The target is an ATPase with chaperone activity from Burkholderiales, possibly a single domain of it.

Target sequence: MDGEDQQTEIPPSFLALYADARQRLREPLAVVRQRYELCEDLAQLLTGQALALSQGGSVGDQEVLQRCLAGLRSADSGLSGDEAGWTVQRLAELLGWGWIETGTRAD

Starting nanobody (VHH), numbered sequentially along the chain: EVQLVESGGGVVQPGGSLRLSCAASGFTIRGYILYWYRQAAGIERELIARIYLSGLTEYVDSVKGRFTISRDNSENTMYLQMNSLRAEDTGLYYCAAKDLFAYRREDAMYWGQGTLVTVSS

Structure prediction before any mutation:
Amino acid sequence: MDGEDQQTEIPPSFLALYADARQRLREPLAVVRQRYELCEDLAQLLTGQALALSQGGSVGDQEVLQRCLAGLRSADSGLSGDEAGWTVQRLAELLGWGWIETGTRAD
Amino acid sequence: EVQLVESGGGVVQPGGSLRLSCAASGFTIRGYILYWYRQAAGIERELIARIYLSGLTEYVDSVKGRFTISRDNSENTMYLQMNSLRAEDTGLYYCAAKDLFAYRREDAMYWGQGTLVTVSS
């Protein structure tokens, strides 16, 4: 077992957001790492708000996540739609909530 | 009880500077998209600056290079540093924050009450 934080790597699920059909990143690695760190930090930060909303009333876990997804996908969030989706999936994982993003319409 | 309170407005001569503050209570600003708007007499409010969740800032052309939006998460406060002020910058300045968990999009924005900036000789 290596020590903690020996090498912080970008998860494959996040790298996939920036990969083209040839598996090359569409942006420099440093940019992708910056975006990953932003999305992970947001997911961590939003856990408190999501939990408070869920515990405070009649809003179920899935509705909390759906509202967050809609807010993060708004034009002025500064996240792409794929980044917002990743962030909400990560938020759900941190909270221990199941999450199946409502699928997109057929391609 | 989400509340935003602006302060720091006042009367200043052209070329002068002001720093506006927007203190938030009832929520942590780190998780919100943050904005400054202004409203001149007889005109609708217009966006002048925002901080994205990424920390990236964006400005309308008329204030670029003169105004700087920033936030201090430890003080739960947003700022607008305004330099090289001009008469056309006169107006009521509002801070705003976007709630990512709002039930409906029209309920997503929280607004302060505004602080007046007057630029005159």

All structures and binding effects here are model predictions, and none has been measured in an experiment.

Trial 1 makes R30H/F101Q in the starting nanobody, which is the initial working design. Binder Arg30, in CDR1, forms a salt bridge with target Asp41 and lies against Leu45. Binder Phe101, in CDR3, nestles among the target's helical residues Leu46, Gln49, Ala50, Leu53, Val64 and Cys68. With these changes, the binder likely ranks far below the working design. The variant cannot be placed reliably on the target. Putting a polar amide into that largely hydrophobic pocket probably hurts, though giving up the salt bridge may contribute.

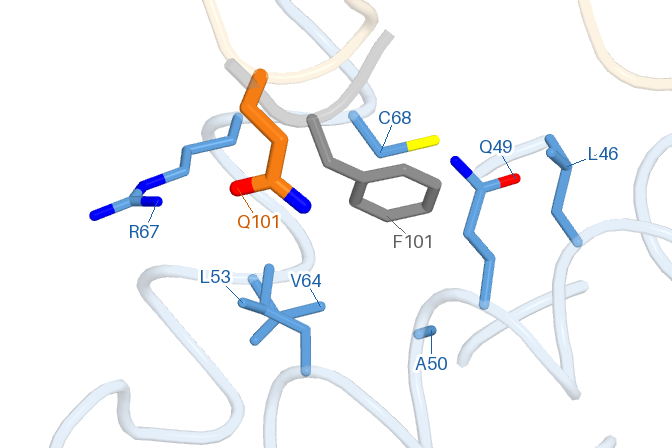
F101Q overlaid on the earlier pose near target Leu46, Gln49, Leu53, Val64 and Cys68, with the old side chain gray, the new one orange and target residues blue. These views use one predicted model apiece and draw its polar contacts as dashes; the description keeps to bonds found in a majority of the models.

Trial 2 tries R30W/Y32L in CDR1, replacing the arginine that pairs with target Asp41 and a tyrosine that only grazes target Gln49. Bearing these substitutions, the binder is predicted to bind less strongly. Its pose is uncertain, so the new contacts are unknown. Tryptophan cannot form a salt bridge, which is a plausible cost, but the two changes cannot be separated.

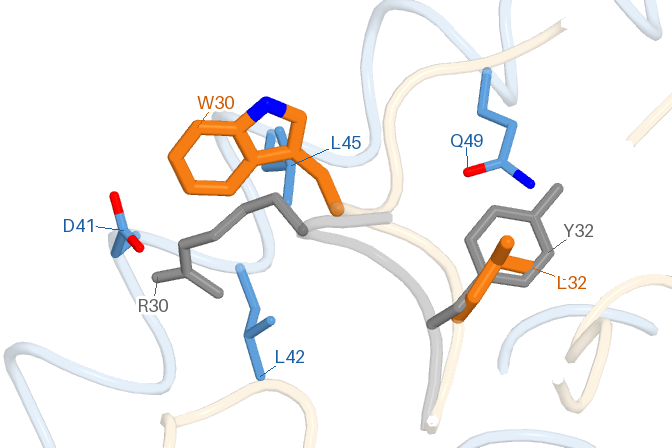
R30W/Y32L overlaid on the earlier pose, with target Asp41, Leu42, Leu45 and Gln49.

Trial 3 is Y35K, at the end of CDR1, where the tyrosine rests against Asp76 in a target loop. The binder is predicted to be about on par with the working design, and the change is not kept. Lys35 still touches target Asp76 and adds a salt bridge to it. Charges pay a price for shedding water, so the new pair may do no more than make up for the missing ring.

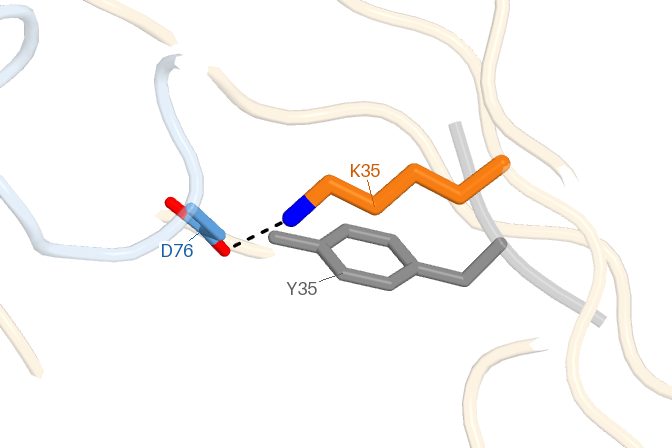
Y35K beside target Asp76.

Trial 4 makes L100F/Y103E in CDR3. Binder Leu100 contacts target Leu46, Gly71 and Leu72, while binder Tyr103 lies along target Arg67. If both changes are introduced, the predicted verdict is improvement, and this becomes the working design. Phe100 touches target Leu46 and Leu72 and makes a main-chain hydrogen bond with the backbone of Cys68. Glu103 stays against target Arg67, where its negative charge may help even without a modelled salt bridge. Either change could be responsible, and the gain comes despite binder Arg30 and Tyr52 losing some packing.

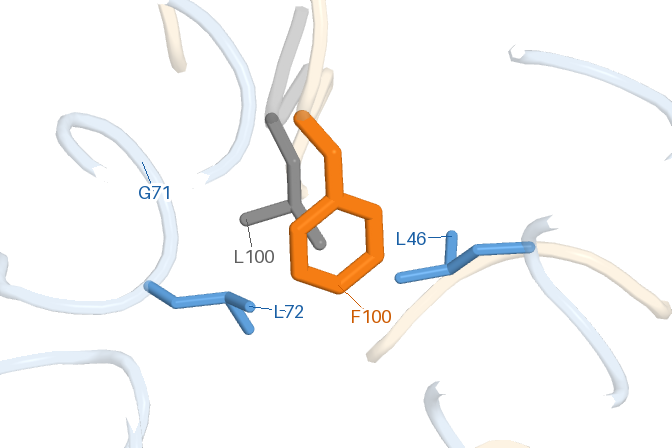
L100F with target Leu46, Gly71 and Leu72.

Trial 5 tests F101Q alone. The binder's phenylalanine fills the pocket around target Leu46, Leu53 and Val64, and its backbone hydrogen-bonds to target Arg67. The variant shows a large loss in computed affinity, and no dependable pose emerges. This time the cost belongs to position 101, most likely because glutamine cannot replace a broad, nonpolar ring among those aliphatic side chains.

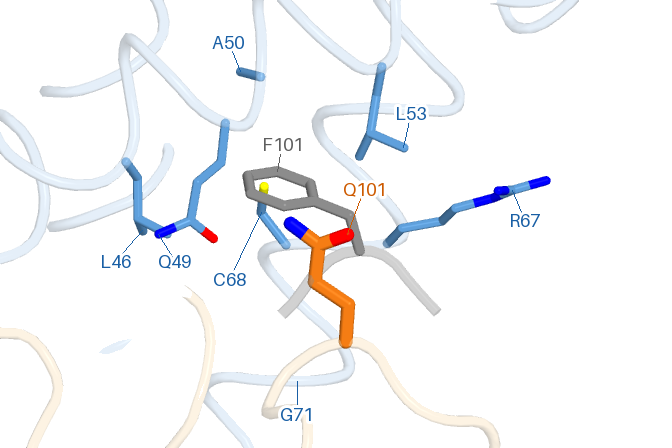
F101Q among target Leu46, Gln49, Ala50, Leu53, Arg67 and Cys68.

Trial 6 is F100L/A102S in CDR3. Binder Phe100 sits against target Leu46 and Leu72, and binder Ala102 just brushes target Arg67. The pair is predicted to disfavor binding. Leu100 touches target Leu46, Gly71 and Leu72 but lacks the backbone bond to Cys68, and Ser102 remains peripheral. Hydrogen bonds from binder Gly31 to target Gln49 and from binder Tyr52 to target Ser77 also disappear, so a small shift in seating may be the cause.

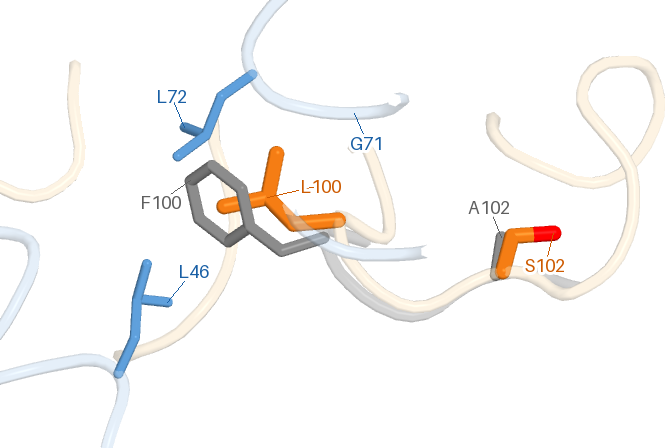
F100L/A102S with target Leu46, Gly71 and Leu72.

Trial 7 combines L53M/F100R. The binder's own Leu53, in CDR2, contacts target Leu42 and Leu45, while its Phe100 covers target Leu46 and Leu72. With this pair, the binder is expected to rank below the working design. The pose changes: Met53 lies by target Glu37, Glu40 and Asp41, and Arg100 makes hydrogen bonds involving target Glu9, Tyr36, Gln44 and Arg90. A reasonable inference is that a charged side chain suits the original leucine patch poorly.

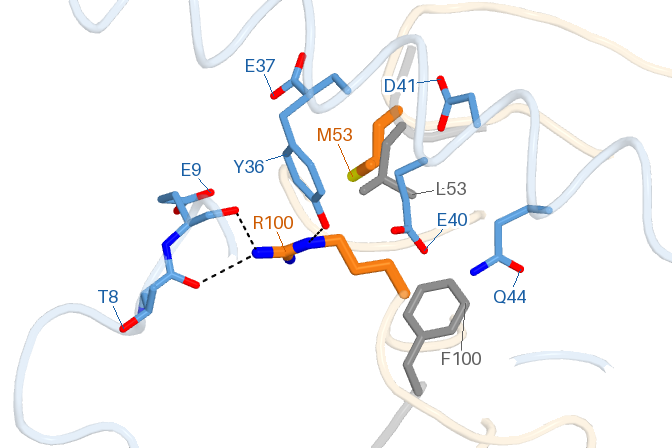
L53M/F100R with the old binder overlaid on the new pose, near target Glu9, Tyr36, Glu37, Glu40, Asp41 and Gln44.

Trial 8 makes L53P alone, at the binder position facing target Leu42 and Leu45. Bearing this substitution, the binder is predicted to bind more strongly, and the proline is carried forward. Pro53 touches the same two leucines, and binder Phe100 now reaches target Gly71. Proline offers a compact nonpolar surface and restricts the backbone, so it may hold CDR2 in a shape that fits this helix.

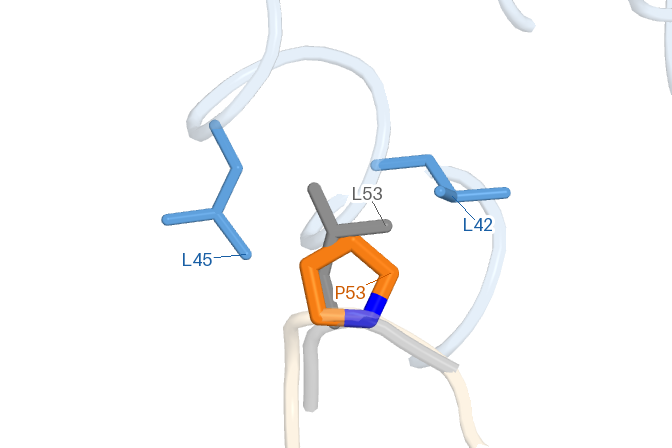
L53P against target Leu42 and Leu45.

Trial 9 applies Y35K to the current working design, where binder Tyr35 both leans on target Asp76 and hydrogen-bonds to its backbone. The modelled binder comes out much looser. Lys35 keeps a bond to that backbone and forms a salt bridge with the side chain. Elsewhere, binder Tyr32 gains a hydrogen bond to target Gln49, and binder Leu56 loses touch with target Leu38. These contacts do not readily explain so large a drop, but the comparison with trial 3 shows that a change can behave differently in a new background.

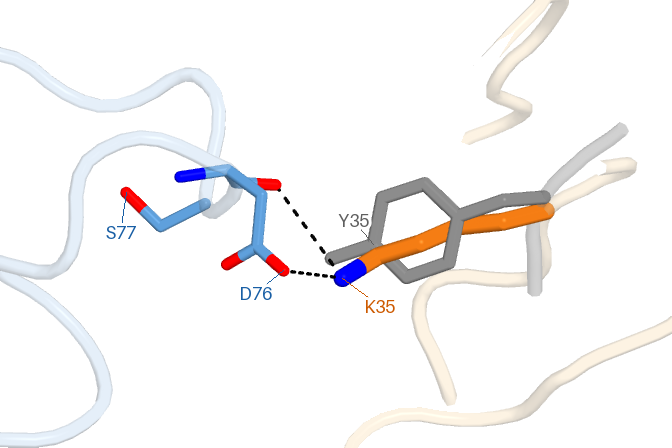
Y35K with target Asp76 and Ser77.

Trial 10 is F100L/M109N in CDR3. Binder Phe100 contacts target Leu46, Gly71 and Leu72, while binder Met109 scarcely reaches target Asp76. With both introduced, the computed verdict is better binding, and the pair enters the working design. Leu100 covers the same patch and forms the backbone bond with target Cys68. Binder Asn109 and framework Tyr37 both hydrogen-bond to target Asp76, and binder Tyr52 reaches target Leu79, although binder Lys98 and Phe101 give up some contacts. Since F100L was part of a losing pair in trial 6, the bonding around Asp76 is a tempting explanation, but it is not tested separately.

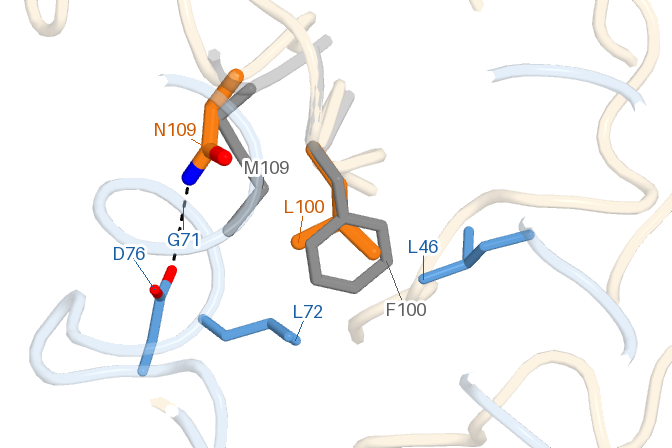
F100L/M109N with target Leu46, Gly71, Leu72 and Asp76.

Trial 11 makes P53R/S54E in CDR2. Binder Pro53 lies on target Leu42 and Leu45, and binder Ser54 touches target Asp41. The variant shows a large loss in predicted affinity and has no well-defined pose. Both changes are suspect, since in the earlier arrangement arginine would bring a charge onto the leucines and glutamate would face another acid.

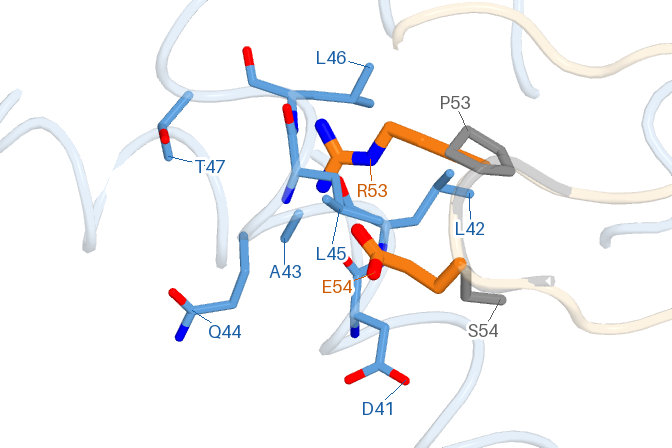
P53R/S54E overlaid on the earlier pose, along target Asp41 through Thr47.

Trial 12 tries Y35N/P53Y, replacing the binder tyrosine bonded to target Asp76 and the proline on target Leu42 and Leu45. Together they are predicted to strongly disfavor binding. Asn35 hardly reaches Asp76. Tyr53 keeps the leucine contacts and hydrogen-bonds to the target backbone at Leu38, Asp41 and Leu42, but binder Ile33 and Tyr52 lose packing on the target loop around Ser77. A shorter residue at 35 and a bulkier one at 53 may both loosen the hold on that loop.

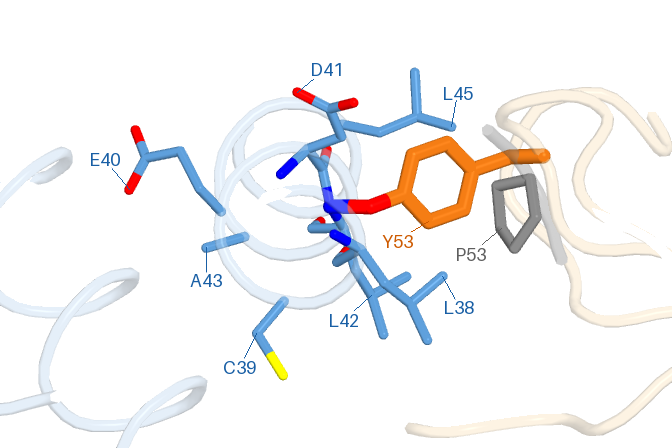
P53Y with target Leu38, Asp41, Leu42 and Leu45.

Trial 13 is R50Y/P53F in CDR2. Binder Arg50 hydrogen-bonds to the backbone of target Asp76 and touches Ser77, while binder Pro53 sits on its two target leucines. With these changes, the binder is expected to rank far below the working design. Tyr50 only skims target Ser77 and Gly78. Phe53 still contacts the leucines, but binder Tyr52 loses its bond to target Ser77 and its contact with Leu79, and binder Leu56 leaves target Leu38. The missing arginine, crowding by the ring at 53, or both could be unseating CDR2.

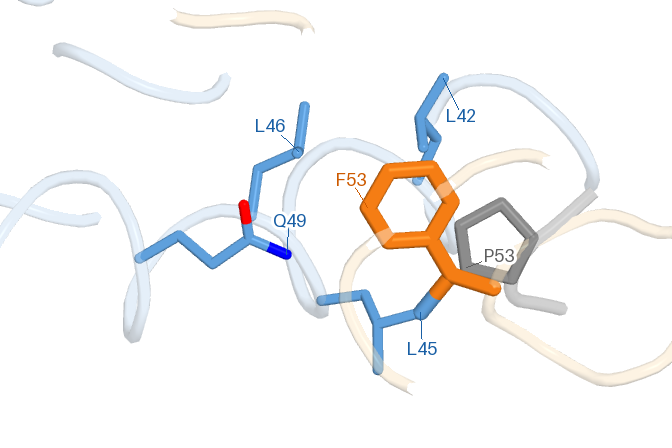
P53F near target Leu42, Leu45, Leu46 and Gln49.

Trial 14 makes G31D/Y52F. Binder Gly31, in CDR1, is at the fringe of target Leu46 and Gln49. Binder Tyr52, in CDR2, contacts target Leu38, Ser77 and Leu79 and hydrogen-bonds to the Ser77 backbone. Bearing both substitutions, the binder has essentially unchanged predicted strength, and neither is kept. Phe52 retains the ring contacts and adds target Gly78, the backbone of Asp31 bonds to target Gln49, and binder Ile33 slips off target Ser77. The ring at 52 may matter more than its hydroxyl, unless the changes offset each other.

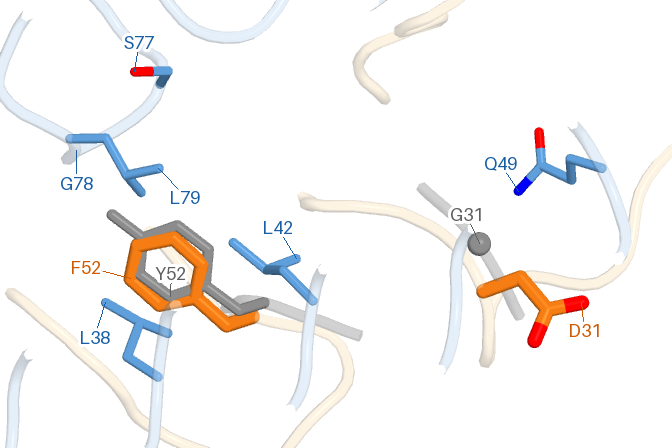
G31D/Y52F with target Leu38, Leu42, Gln49, Ser77, Gly78 and Leu79.

Trial 15 combines L56T/N109I. Binder Leu56, in CDR2, touches target Leu38, and binder Asn109 hydrogen-bonds to target Asp76. The binder is predicted to be tighter, and this becomes the working design. Thr56 keeps the Leu38 contact, while Ile109 makes no lasting contact with the target. Binder framework Leu47 now meets target Asp76, and binder Lys98 trades its salt bridge with Asp76 for a hydrogen bond to the backbone of target Ala75. The contacts give no clear reason for the gain, though they show that the Asn109 bond is dispensable here.

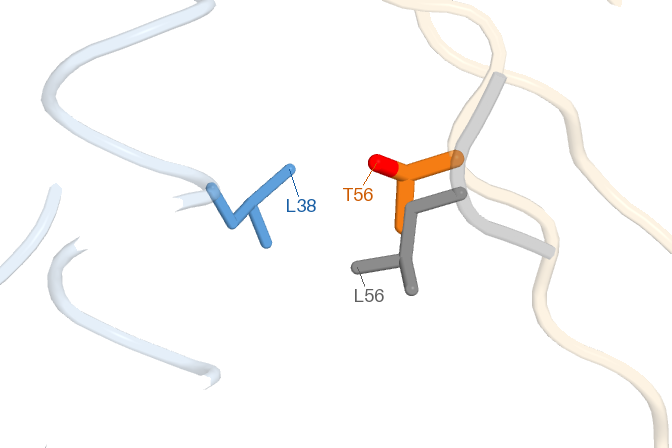
L56T beside target Leu38.

Trial 16 is I33S/D99R. Binder Ile33, in CDR1, rests on target Ser77, and binder Asp99, in CDR3, has only a glancing contact with target Gln49. If both are introduced, the predicted verdict is severe impairment. No trustworthy pose results. Serine removes nonpolar bulk next to the target loop, and reversing the charge at 99 might disturb the stretch of CDR3 that presents Leu100 and Phe101.

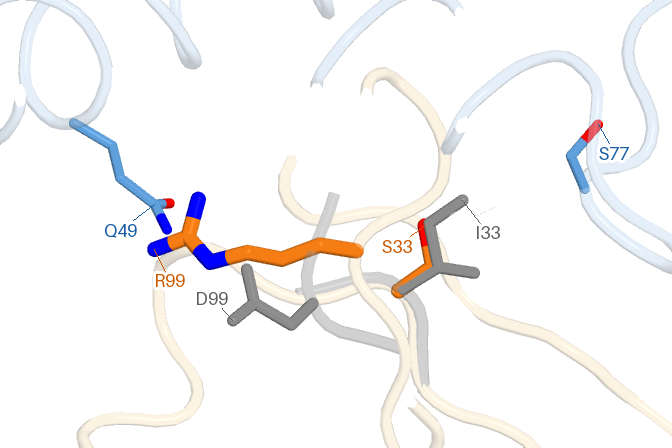
I33S/D99R overlaid on the earlier pose, with target Gln49 and Ser77.

Trial 17 tries T56W/L100K. Binder Thr56 touches target Leu38, and binder Leu100 lies on target Leu46, Gly71 and Leu72 with its backbone bonded to Cys68. The variant suffers a large loss in computed affinity, and its placement is unresolved. As with arginine in trial 7, a charge at 100 probably suits the hydrophobic patch poorly, although the bulky tryptophan may also interfere.

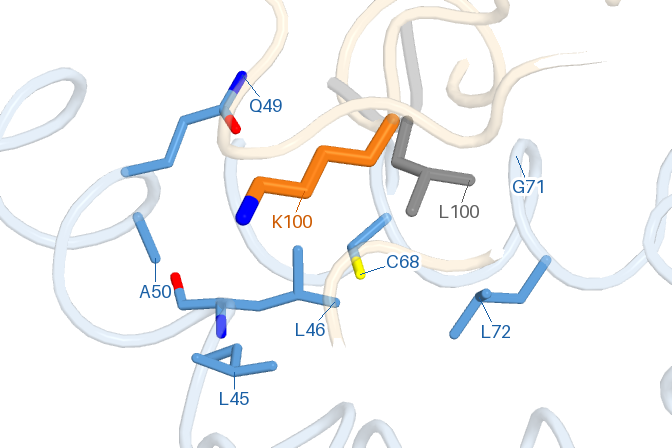
L100K overlaid on the earlier pose, near target Leu46, Cys68, Gly71 and Leu72.

Trial 18 makes Y35R alone, replacing the binder ring that lies against target Asp76 and bonds to its backbone. The change is predicted to disfavor binding heavily. Arg35 keeps both kinds of contact and binder Tyr37 gains packing on Asp76, while binder Tyr52 loses packing on target Ser77. That is little to account for such a drop. As in trial 9, a flexible cation may support this version of the interface less well than a rigid ring.

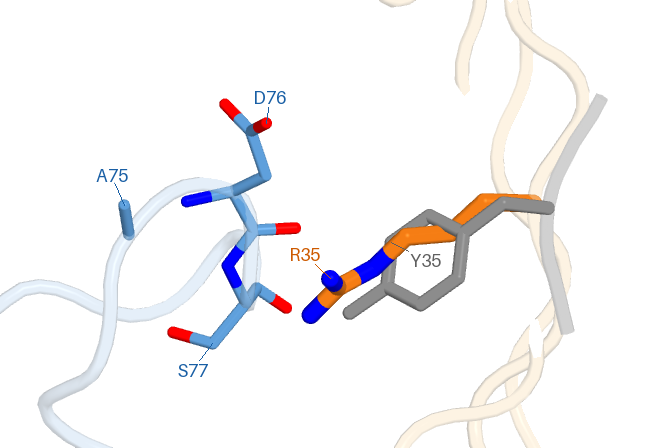
Y35R with target Ala75, Asp76 and Ser77.

Trial 19 is T56V/R105Q. Binder Thr56 contacts target Leu38, and binder Arg105, in CDR3, lies against target Ala70. With this pair, the binder is expected to rank alongside the working design, which stays as it is. Val56 and Gln105 keep those same partners, while contacts around target Asp76 are reshuffled. Neither the hydroxyl at 56 nor the charge at 105 appears essential.

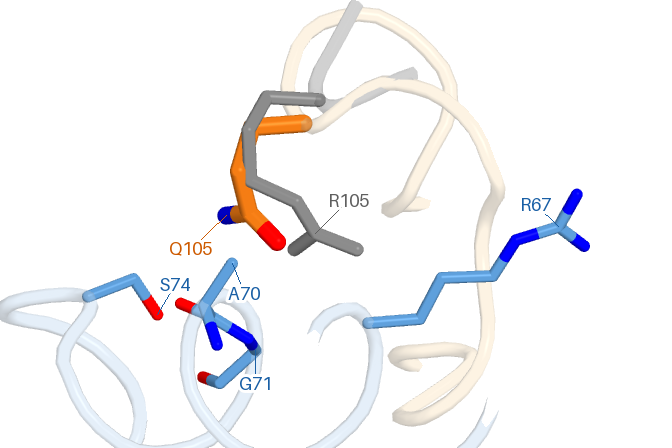
R105Q near target Arg67, Ala70, Gly71 and Ser74.

The best design overall is the one from trial 15. It differs from the start by L53P/L56T/Y103E/M109I, ranks far above it in predicted binding, and has a confidently modelled interface.

Final sequence: EVQLVESGGGVVQPGGSLRLSCAASGFTIRGYILYWYRQAAGIERELIARIYPSGTTEYVDSVKGRFTISRDNSENTMYLQMNSLRAEDTGLYYCAAKDLFAERREDAIYWGQGTLVTVSS

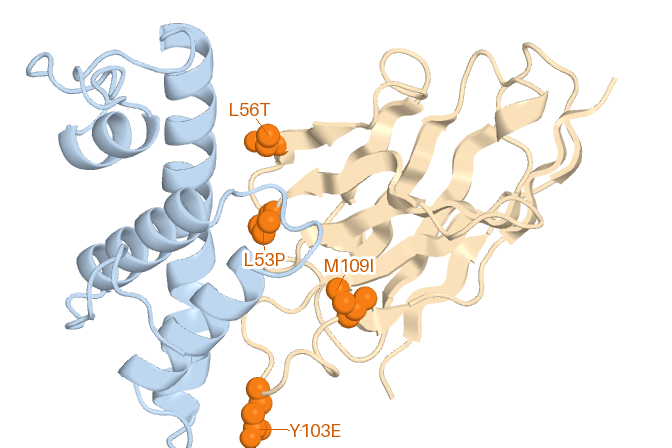
The whole final complex, with the target pale blue, the binder pale orange and the side chains that differ from the start as orange spheres.

The predictions favor a binder that covers the target's helices with nonpolar side chains. The clearest case is phenylalanine at binder position 101, in the pocket lined by target Leu46, Ala50, Leu53, Val64 and Cys68. Position 100 takes leucine or phenylalanine, with no clean comparison between them. At binder position 53, proline does better than leucine against target Leu42 and Leu45, and a small threonine or valine at 56 appears sufficient against target Leu38.

The target loop from Ser74 to Leu79 calls for packing combined with hydrogen bonds, many of them to its backbone. The binder supplies these through Ile33, Tyr35, Arg50, an aromatic ring at 52 and Lys98, helped by framework Tyr37 and Leu47. Of these, Tyr35 has the most direct support. Acidic residues fit beside the target's arginines, with binder Glu58 pairing with target Arg35 and binder Glu103 lying against target Arg67.

The predictions argue against glutamine at 101 and against lysine or arginine at 35, which is neutral at best despite the nearby target Asp76. On the weaker evidence of paired changes, they also discourage a positive charge at 100, bulky or charged residues at 53, an acid at 54, and replacing binder Arg30, Ile33, Arg50 or Asp99. An added hydrogen bond or salt bridge is no guarantee of a predicted gain, so the safer choices preserve both the hydrophobic fit on the helices and the hold on the loop.